A tryptophan on one strand of the bacterial ribosomal silencing factor RsfS is the landmark of this site, which also takes in neighboring helices and loops rich in aromatic side chains. The binder is a nanobody, numbered sequentially along its chain.

Target sequence: MNIDKLAQAIEVLTDMKARDGKIIEVGPYCSYADYFVVVSATSTVHAQAMSSALRSLANGSANPEGYNTGQWILNDLGDIVVHIFLQETRSYYQFDKLWSHAPTVAIDFTPGQHQDIHKQVLSM

Starting nanobody: QVQLQESGGGLVQAGGSLRVSCAASGRTSSIMAMAWFRQAPGKEREFLAAMIGRRIAIYGDSVRGRFTISRDYAKNSVDLQLDGLRPEDTAVYYCAAYAVEDDDDGTELVLYWGQGTQVTVSS

Modelled complex:
């Protein structure tokens, strides 16, 4: 797993003003990826913009699943999948139940704060 | 807007296998993920497995390595292959769908449930 790519993705999301982010170590539970990154967007346009900003890190050139609706966008970066949700809803909390058994770290998107992703992932 | 119907439950001997299936109907193009849960008497509903989008399968800790989820995207169905069954796996198995709905009140992510199918594992 490329932890530098994880840090790069989070830096993009921070610059794009993503909200309510989590890093979830899904490798033991997921046949596809090692980490999920889950964030919220304030509008469908914001969700689409964040997805577009992740494009340089993407594993392929196809538009991500869910891009057209902007409600739940699946951004495949290889061993990392970034989930962008339009809003914090009851459905978002029910989605979180799918990960309740996996190690999770909150992402600090506070402006002017820089999170040491390498250290936080190692402490998972 | 989305209706789910489970099938394939029944009685099976310990060590045996079953395949439960869930067929979705209605506005199935709105479904982003399908999942399986189970609930034994007196217990909370437990997450088993989910298929997110076309290819992303995730599994609950208790069933990892024994259960396999598969989705027939063309048929809007999701199956859960239950292998190495134990009496502790006895429960009602529920299908769920996470759908993005666009109605007169706006767009939202909605969770739909099936009625469940009983799986009973005898010793």
């Amino acid at each position: 797993m490329n932890i530098d790519k994880l840090a790069q993705a989070i830096e993009v999301l921070t610059d794009m003003k993503a909200r309510d982010g989590k890093i979830i170590e899904v490798g033991p539970y997921c046949s596809y990826a090692d980490y999920f990154v889950v964030v919220s967007a304030t509008s469908t346009v914001h969700a689409q913009a964040m997805s577009s900003a992740l494009r340089s890190l993407a594993n392929g050139s196809a538009n991500p699943e869910g891009y057209n609706t902007g409600q739940w966008i699946l951004n495949d970066l290889g061993d990392i999948v970034v989930h962008i949700f339009l809003q914090e809803t009851r459905s978002y909390y029910q989605f979180d139940k799918l990960w309740s058994h996996a190690p999770t770290v909150a992402i600090d998107f506070t402006p002017g704060q820089h999170q040491d992703i390498h250290k936080q992932v190692l402490s998972m | 807007q989305v209706q789910l119907q489970e099938s394939g439950g029944g009685l099976v001997q310990a060590g045996g296998s079953l395949r439960v299936s869930c067929a979705a109907s209605g506005r199935t193009s709105s479904i982003m993920a399908m999942a399986w849960f189970r609930q034994a008497p007196g217990k909370e509903r437990e997450f088993l497995a989910a298929m997110i989008g076309r290819r992303i399968a995730i599994y609950g800790d208790s069933v990892r390595g024994r259960f396999t989820i598969s989705r027939d995207y063309a048929k809007n169905s999701v199956d859960l292959q239950l292998d190495g069954l134990r009496p502790e796996d006895t429960a009602v198995y529920y299908c769920a769908a996470y759908a993005v709905e666009d109605d007169d009140d706006g767009t939202e992510l909605v969770l739909y449930w099936g009625q469940g199918t009983q799986v009973t594992v005898s010793s």

Every structure and effect described here comes from computational prediction, with nothing measured.

At the start, the target's Trp72 touches binder residues from all three CDRs: Met32, Ala33, Ile52 and Leu109. CDR2 pairs its backbone with the target's Tyr29 and Ser31, while CDR3 reaches toward Gln71 and the helix carrying Phe95. Each variant is compared with the working design, the best so far.

## Variant 1: Tyr98Asn

In the presence of Tyr98Asn, predicted binding to the target appears greatly diminished. The binder's Tyr98, in CDR3, rests against the target's Phe95 and Leu98, and with asparagine the complex has no reliable placement. A small polar amide probably cannot replace the ring's hydrophobic contact in this setting. The change is dropped.

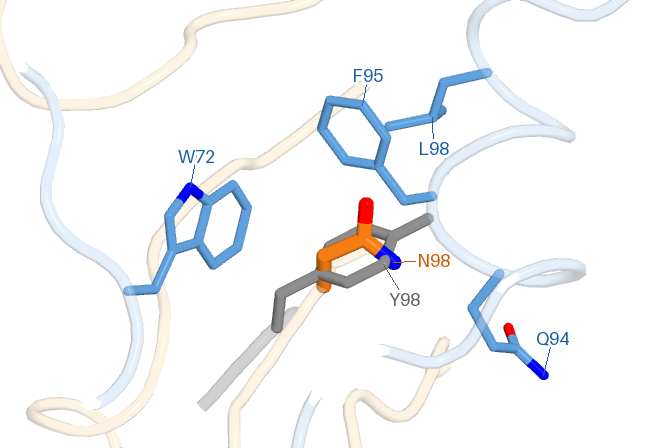
Tyr98Asn near Trp72, Phe95 and Leu98, with the old side chain gray, the new one orange and target residues blue. These views use one predicted model apiece and draw its polar contacts as dashes; the description keeps to bonds found in a majority of the models.

## Variant 2: Leu111Ala

Following Leu111Ala, the complex is predicted to be more stable. The binder's Leu111 leans on the target's Gln94, whereas alanine makes no lasting contact. Elsewhere in CDR3, Val100 gains the target's Thr69, Leu109 gains Thr89, and Thr107 forms a backbone hydrogen bond to Gln71. Removing the leucine may let the loop settle differently. This becomes the working design.

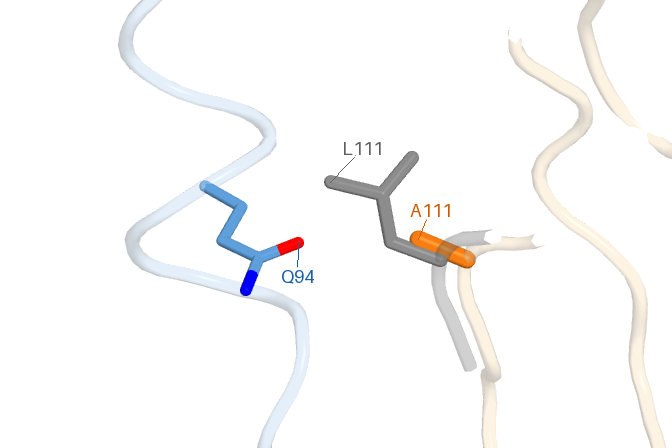
Leu111Ala beside the target's Gln94.

## Variant 3: Arg55Gln/Ile56Leu/Tyr98Leu/Val100Phe

Looking at Arg55Gln/Ile56Leu/Tyr98Leu/Val100Phe, the predicted binding verdict is strongly unfavorable. In CDR2, Gln55 still touches the target's Tyr32 but lacks arginine's hydrogen bond, and Leu56 trades Tyr32 for Cys30. In CDR3, Leu98 meets the target's Tyr93 and Phe100 adds Gly66. The binder's Ile52, meanwhile, loses the target's His83. A loosened CDR2 may outweigh the new contacts, but no single change can be blamed, and none is kept.

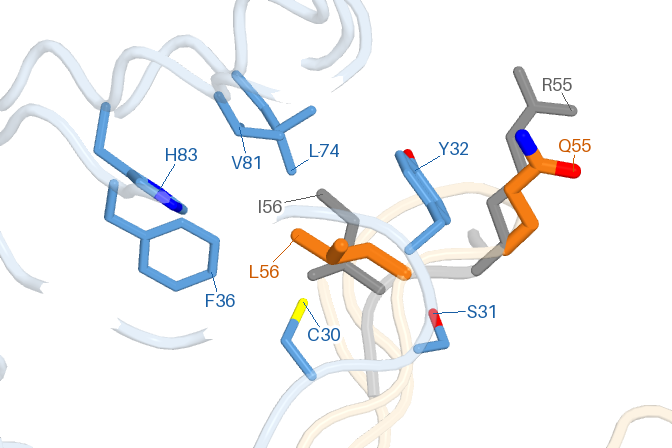
Ile56Leu and Arg55Gln near the target's Cys30, Tyr32, Phe36 and Val81.

## Variant 4: Gly53His/Arg54Tyr/Ile58Asn

Gly53His/Arg54Tyr/Ile58Asn may render the binder far less potent than the working design in predicted binding. No dependable complex emerges. Before these CDR2 changes, Gly53 grazes the target's Glu65 and Leu74, Arg54 makes a backbone hydrogen bond to Glu65, and Ile58 sits against Tyr29, Phe36 and Trp99. Crowding at 53 and a polar amide among aromatic rings at 58 are both plausible causes. The set is discarded.

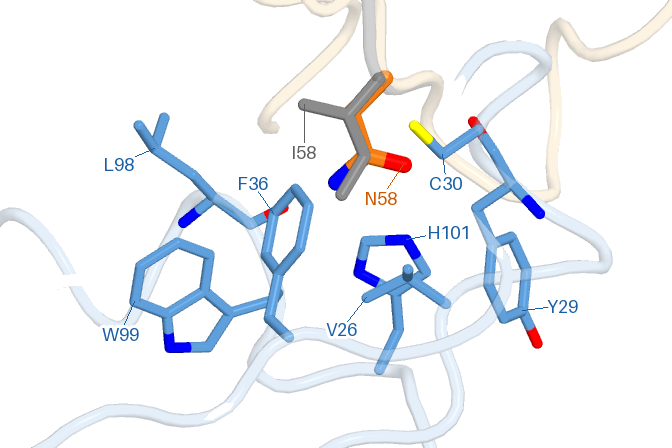
Ile58Asn, laid onto the earlier design's pose, near the target's Tyr29, Phe36 and Trp99.

## Variant 5: Tyr98Asn

In the presence of Tyr98Asn, now alongside Ala111, modelled binding again appears sharply diminished. The binder's Tyr98 only brushes the target's Trp72 here, yet replacing it leaves the docking uncertain. So slight a contact does not explain the loss; the ring may help support CDR3 in this background. Tyrosine stays.

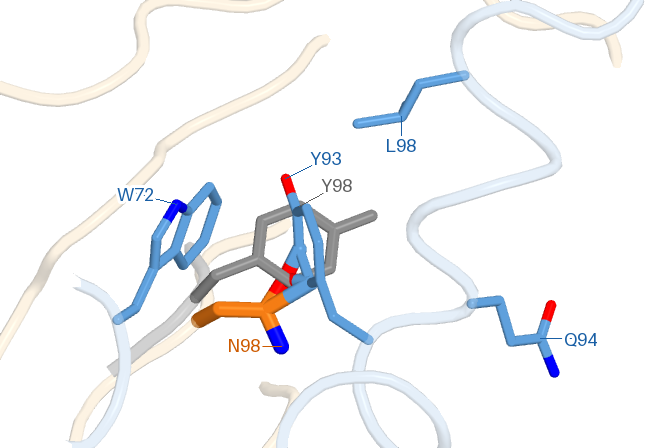
Tyr98Asn near the target's Trp72, Tyr93, Gln94 and Leu98.

## Variant 6: Leu109Gly

Following Leu109Gly, the modelled complex is less stable. The binder's Leu109 packs against the target's Thr89, while glycine only skims that residue, Gln71, Tyr92 and Tyr93. The binder's Ala99 gains a backbone hydrogen bond to Tyr93 and Ile52 reaches Trp99, but Tyr59 loses its backbone bond to His101. Lost packing and a more flexible CDR3 probably cost more than these adjustments return. Leucine is retained.

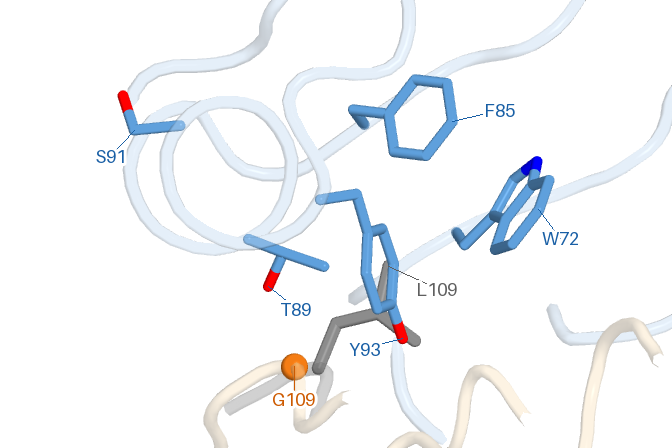
Leu109Gly near the target's Trp72, Thr89 and Tyr93.

## Variant 7: Ile52Arg/Ile58Val/Tyr98Asn

Looking at Ile52Arg/Ile58Val/Tyr98Asn, the computed binding verdict is heavily unfavorable, with no trustworthy pose. The binder's Ile52 normally lies against the target's Trp72, Leu74 and His83, a largely nonpolar patch likely to resist a long, charged arginine. However, Tyr98Asn alone already disrupts this design, so neither isoleucine change can be judged separately. All three are dropped.

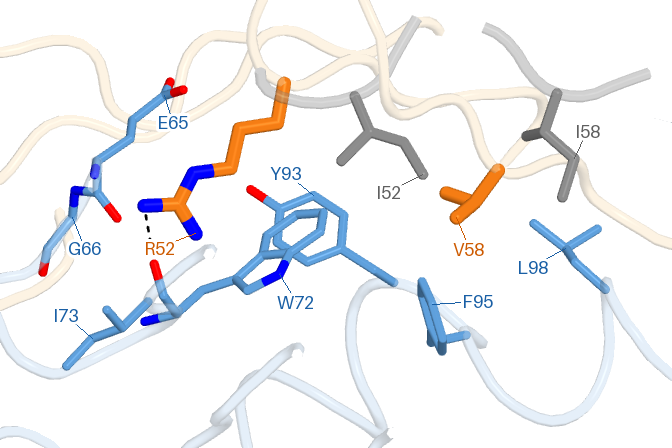
Ile52Arg and Ile58Val, with the target's Glu65, Trp72, Phe95 and Leu98.

## Variant 8: Met32Asn/Ile52Leu/Arg55Ser

Met32Asn/Ile52Leu/Arg55Ser may render the binder much less potent in modelled binding. The complex cannot be placed with confidence. In the working design, the binder's Met32 spreads from CDR1 across the target's Glu65, Gly66, Trp72 and Leu74, and Arg55 hydrogen-bonds to Tyr32. Shorter polar side chains probably give up that reach, while leucine alters the branching at 52, next to Trp72. None is carried forward.

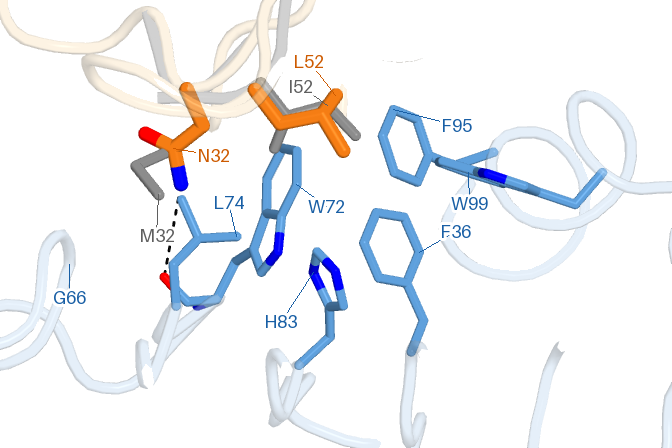
Ile52Leu and Met32Asn around the target's Trp72, Leu74 and His83.

## Variant 9: Met32Ala/Gly53His/Tyr59Thr/Ala111Lys

In the presence of Met32Ala/Gly53His/Tyr59Thr/Ala111Lys, computed binding appears severely diminished, and no convincing pose remains. Alanine removes most of the side chain that covers the target's Trp72 and Leu74, and histidine adds bulk close by. The binder's Tyr59 bonds to the target's Tyr29 and His101 through backbone, which threonine could in principle preserve, and Ala111 has no steady contact to lose. The first two changes are the likelier suspects, though neither is isolated. The working design stands.

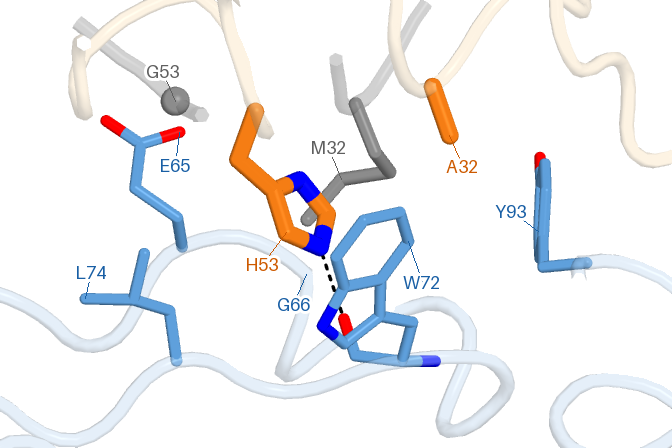
Met32Ala and Gly53His near the target's Glu65, Trp72 and Leu74.

## Variant 10: Ile52Leu/Gly53Asp/Tyr98Asn

Following Ile52Leu/Gly53Asp/Tyr98Asn, the complex is expected to be far less stable. Its arrangement is unresolved. Leucine reshapes the binder's contact with the target's Trp72, and aspartate would bring negative charge near Glu65. Either could hurt, but Tyr98Asn could account for the result by itself. The changes are set aside.

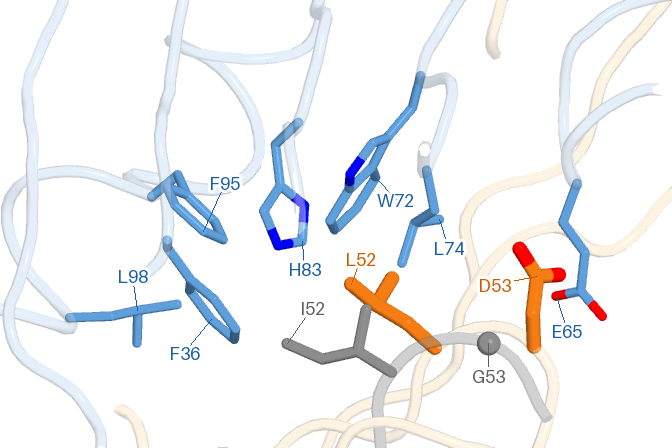
Ile52Leu and Gly53Asp near the target's Glu65, Trp72, Leu74 and His83.

## Variant 11: Arg54Glu/Ile58Val/Thr107Gln/Ala111Ile

Looking at Arg54Glu/Ile58Val/Thr107Gln/Ala111Ile, the predicted binding verdict is favorable. The binder's Ile111 packs against the target's Tyr92 and Tyr93, where alanine had no steady partner, and Leu109 and Ala99 gain backbone hydrogen bonds to those tyrosines, respectively. Gln107 hydrogen-bonds to the target's Gln71 in place of threonine's backbone bond.

In CDR2, Val58 keeps the target's Phe36 and Trp99 while exchanging Tyr29 for Cys30, and Tyr59 loses its bond to His101. Glu54 retains the backbone bond to the target's Glu65 despite their like charges. A closer CDR3 fit plausibly drives the gain, though the credit cannot be divided. All four changes enter the working design.

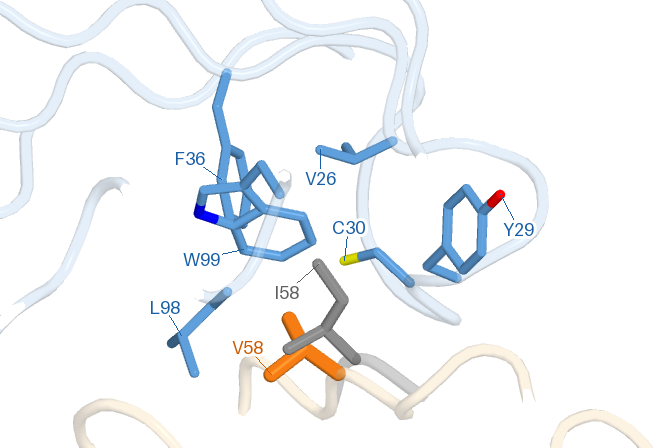
Ile58Val among the target's Tyr29, Cys30, Phe36 and Trp99.

## Variant 12: Arg55Lys/Tyr98Asn/Val110Ile

Arg55Lys/Tyr98Asn/Val110Ile may render the binder far less potent in computed binding. The pose becomes unreliable. Beforehand, the binder's Arg55 rests on the target's Tyr32, Tyr98 lies against Tyr93, and Val110 lightly touches Tyr92 and Tyr93. Lysine preserves the charge at 55, so altering two CDR3 residues near Tyr93 is a plausible but untested cause. None is adopted.

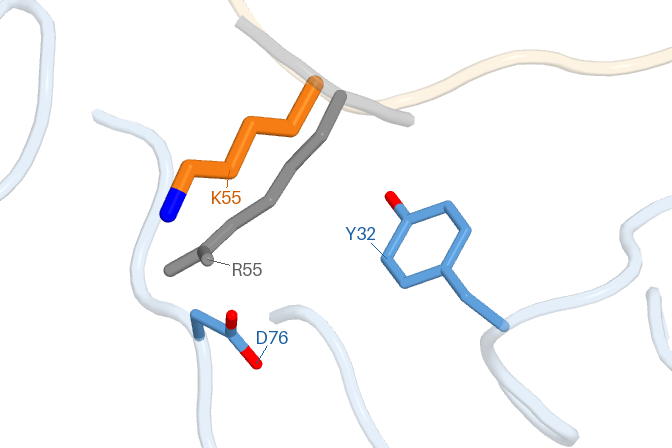
Arg55Lys beside the target's Tyr32 and Asp76.

## Variant 13: Ser30Gly/Arg55Lys/Tyr98Asn

In the presence of Ser30Gly/Arg55Lys/Tyr98Asn, predicted binding appears enhanced. The binder's Lys55 adds a hydrogen bond to its packing on the target's Tyr32, and Asn98 maintains the contact with Tyr93. Gln107 now touches the target's Thr69 and bonds to its backbone, while framework Arg64 bonds to the backbone of Pro28. The binder's position 30, in CDR1, has no steady contact as either serine or glycine.

This differs from variant 12 only in having Gly30 and keeping Val110. Glycine may relax CDR1, or Ile110 may have disturbed CDR3; the contacts do not say which. Asn98 is evidently tolerated in this context, and all three changes are carried forward.

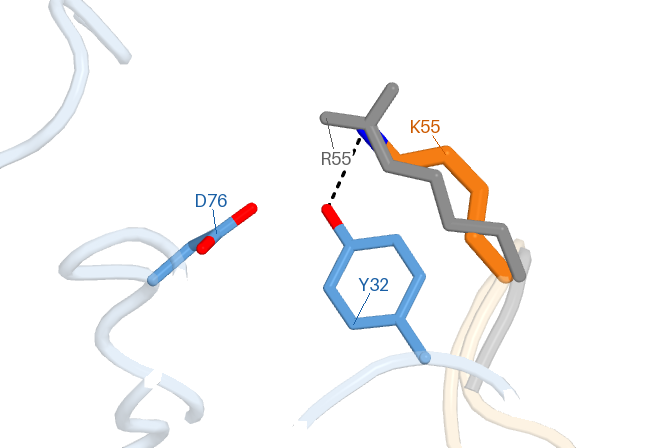
Arg55Lys with the target's Tyr32 and Asp76.

## Variant 14: Glu54Arg/Asn98Phe/Gln107Thr/Ile111Glu

Following Glu54Arg/Asn98Phe/Gln107Thr/Ile111Glu, the predicted complex is much less stable. The binder's Arg54 forms a salt bridge with the target's Glu65, but CDR3 gives ground. Phe98 leaves the target's Tyr93 and merely grazes Trp72. Thr107 keeps a bond to Gln71 and meets Leu86 but loses Thr69. Glu111 abandons both Tyr92 and Tyr93, and Val110 loses its backbone bond to Tyr93. These combined losses seem to outweigh the better charge pairing, and the set is rejected.

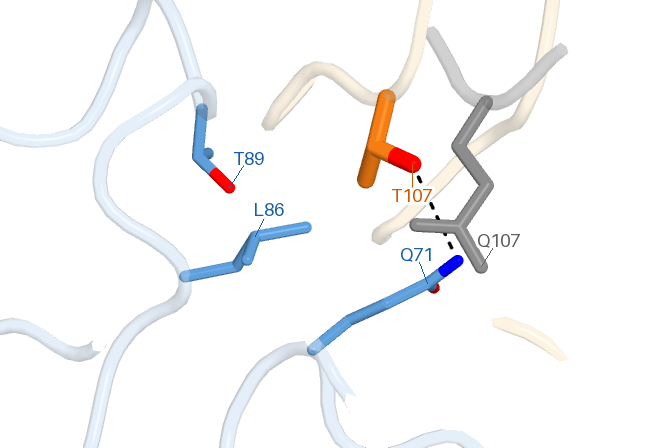
Gln107Thr, with the old binder laid onto the new pose, near the target's Gln71, Leu86 and Thr89.

## Variant 15: Gly53Ile

Looking at Gly53Ile, the modelled binding verdict is strongly unfavorable. The binder's Gly53 lies just within reach of the target's Glu65 and Leu74, and isoleucine leaves no credible pose. This lone change agrees with the variants containing histidine or aspartate here, suggesting that CDR2 needs glycine's small size or backbone freedom. Glycine stays.

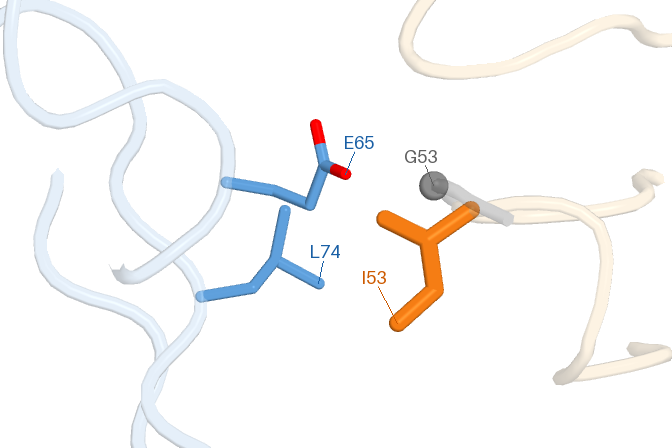
Gly53Ile beside the target's Glu65 and Leu74.

## What the target wants

The overall best is variant 13, with a confidently modelled interface and predicted binding far better than at the start. It carries Ser30Gly/Arg54Glu/Arg55Lys/Ile58Val/Tyr98Asn/Thr107Gln/Leu111Ile.

Final nanobody: QVQLQESGGGLVQAGGSLRVSCAASGRTSGIMAMAWFRQAPGKEREFLAAMIGEKIAVYGDSVRGRFTISRDYAKNSVDLQLDGLRPEDTAVYYCAANAVEDDDDGQELVIYWGQGTQVTVSS

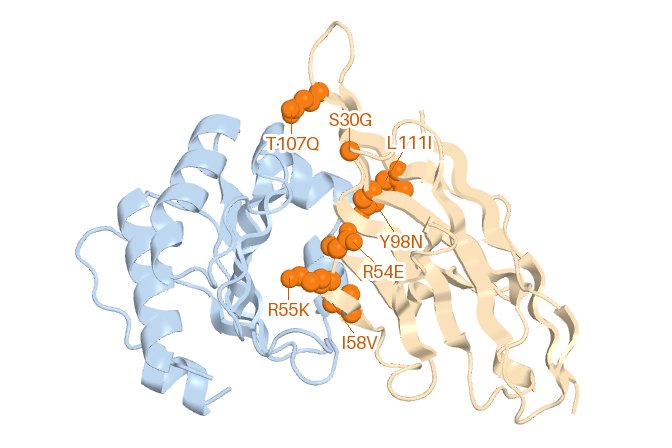
The whole final complex, target pale blue and binder pale orange, with side chains that differ from the start as orange spheres.

The predictions favor hydrophobic cover for the target's Trp72 and Leu74 from the binder's Met32 and Ile52, with glycine at 53. Along CDR2, they favor branched nonpolar residues at 56 and 58 against the target's Phe36, lysine or arginine at 55 beside Tyr32, and backbone pairing from Ala57 and Tyr59 to Ser31 and Tyr29. Position 54 bonds through its backbone and accepts either charge.

In CDR3, the favored arrangement sets Leu109 and Ile111 against the target's Tyr92 and Tyr93, secured by backbone hydrogen bonds, with polar Gln107 reaching Thr69 and Gln71. Asparagine at 98 works only in the final combination.

The predictions argue most directly against bulk at binder position 53 and removing the side chain at 109. With less certainty, because the changes came in groups, they discourage shortening 32, replacing Ile52, polarity at 58 and charge at 111.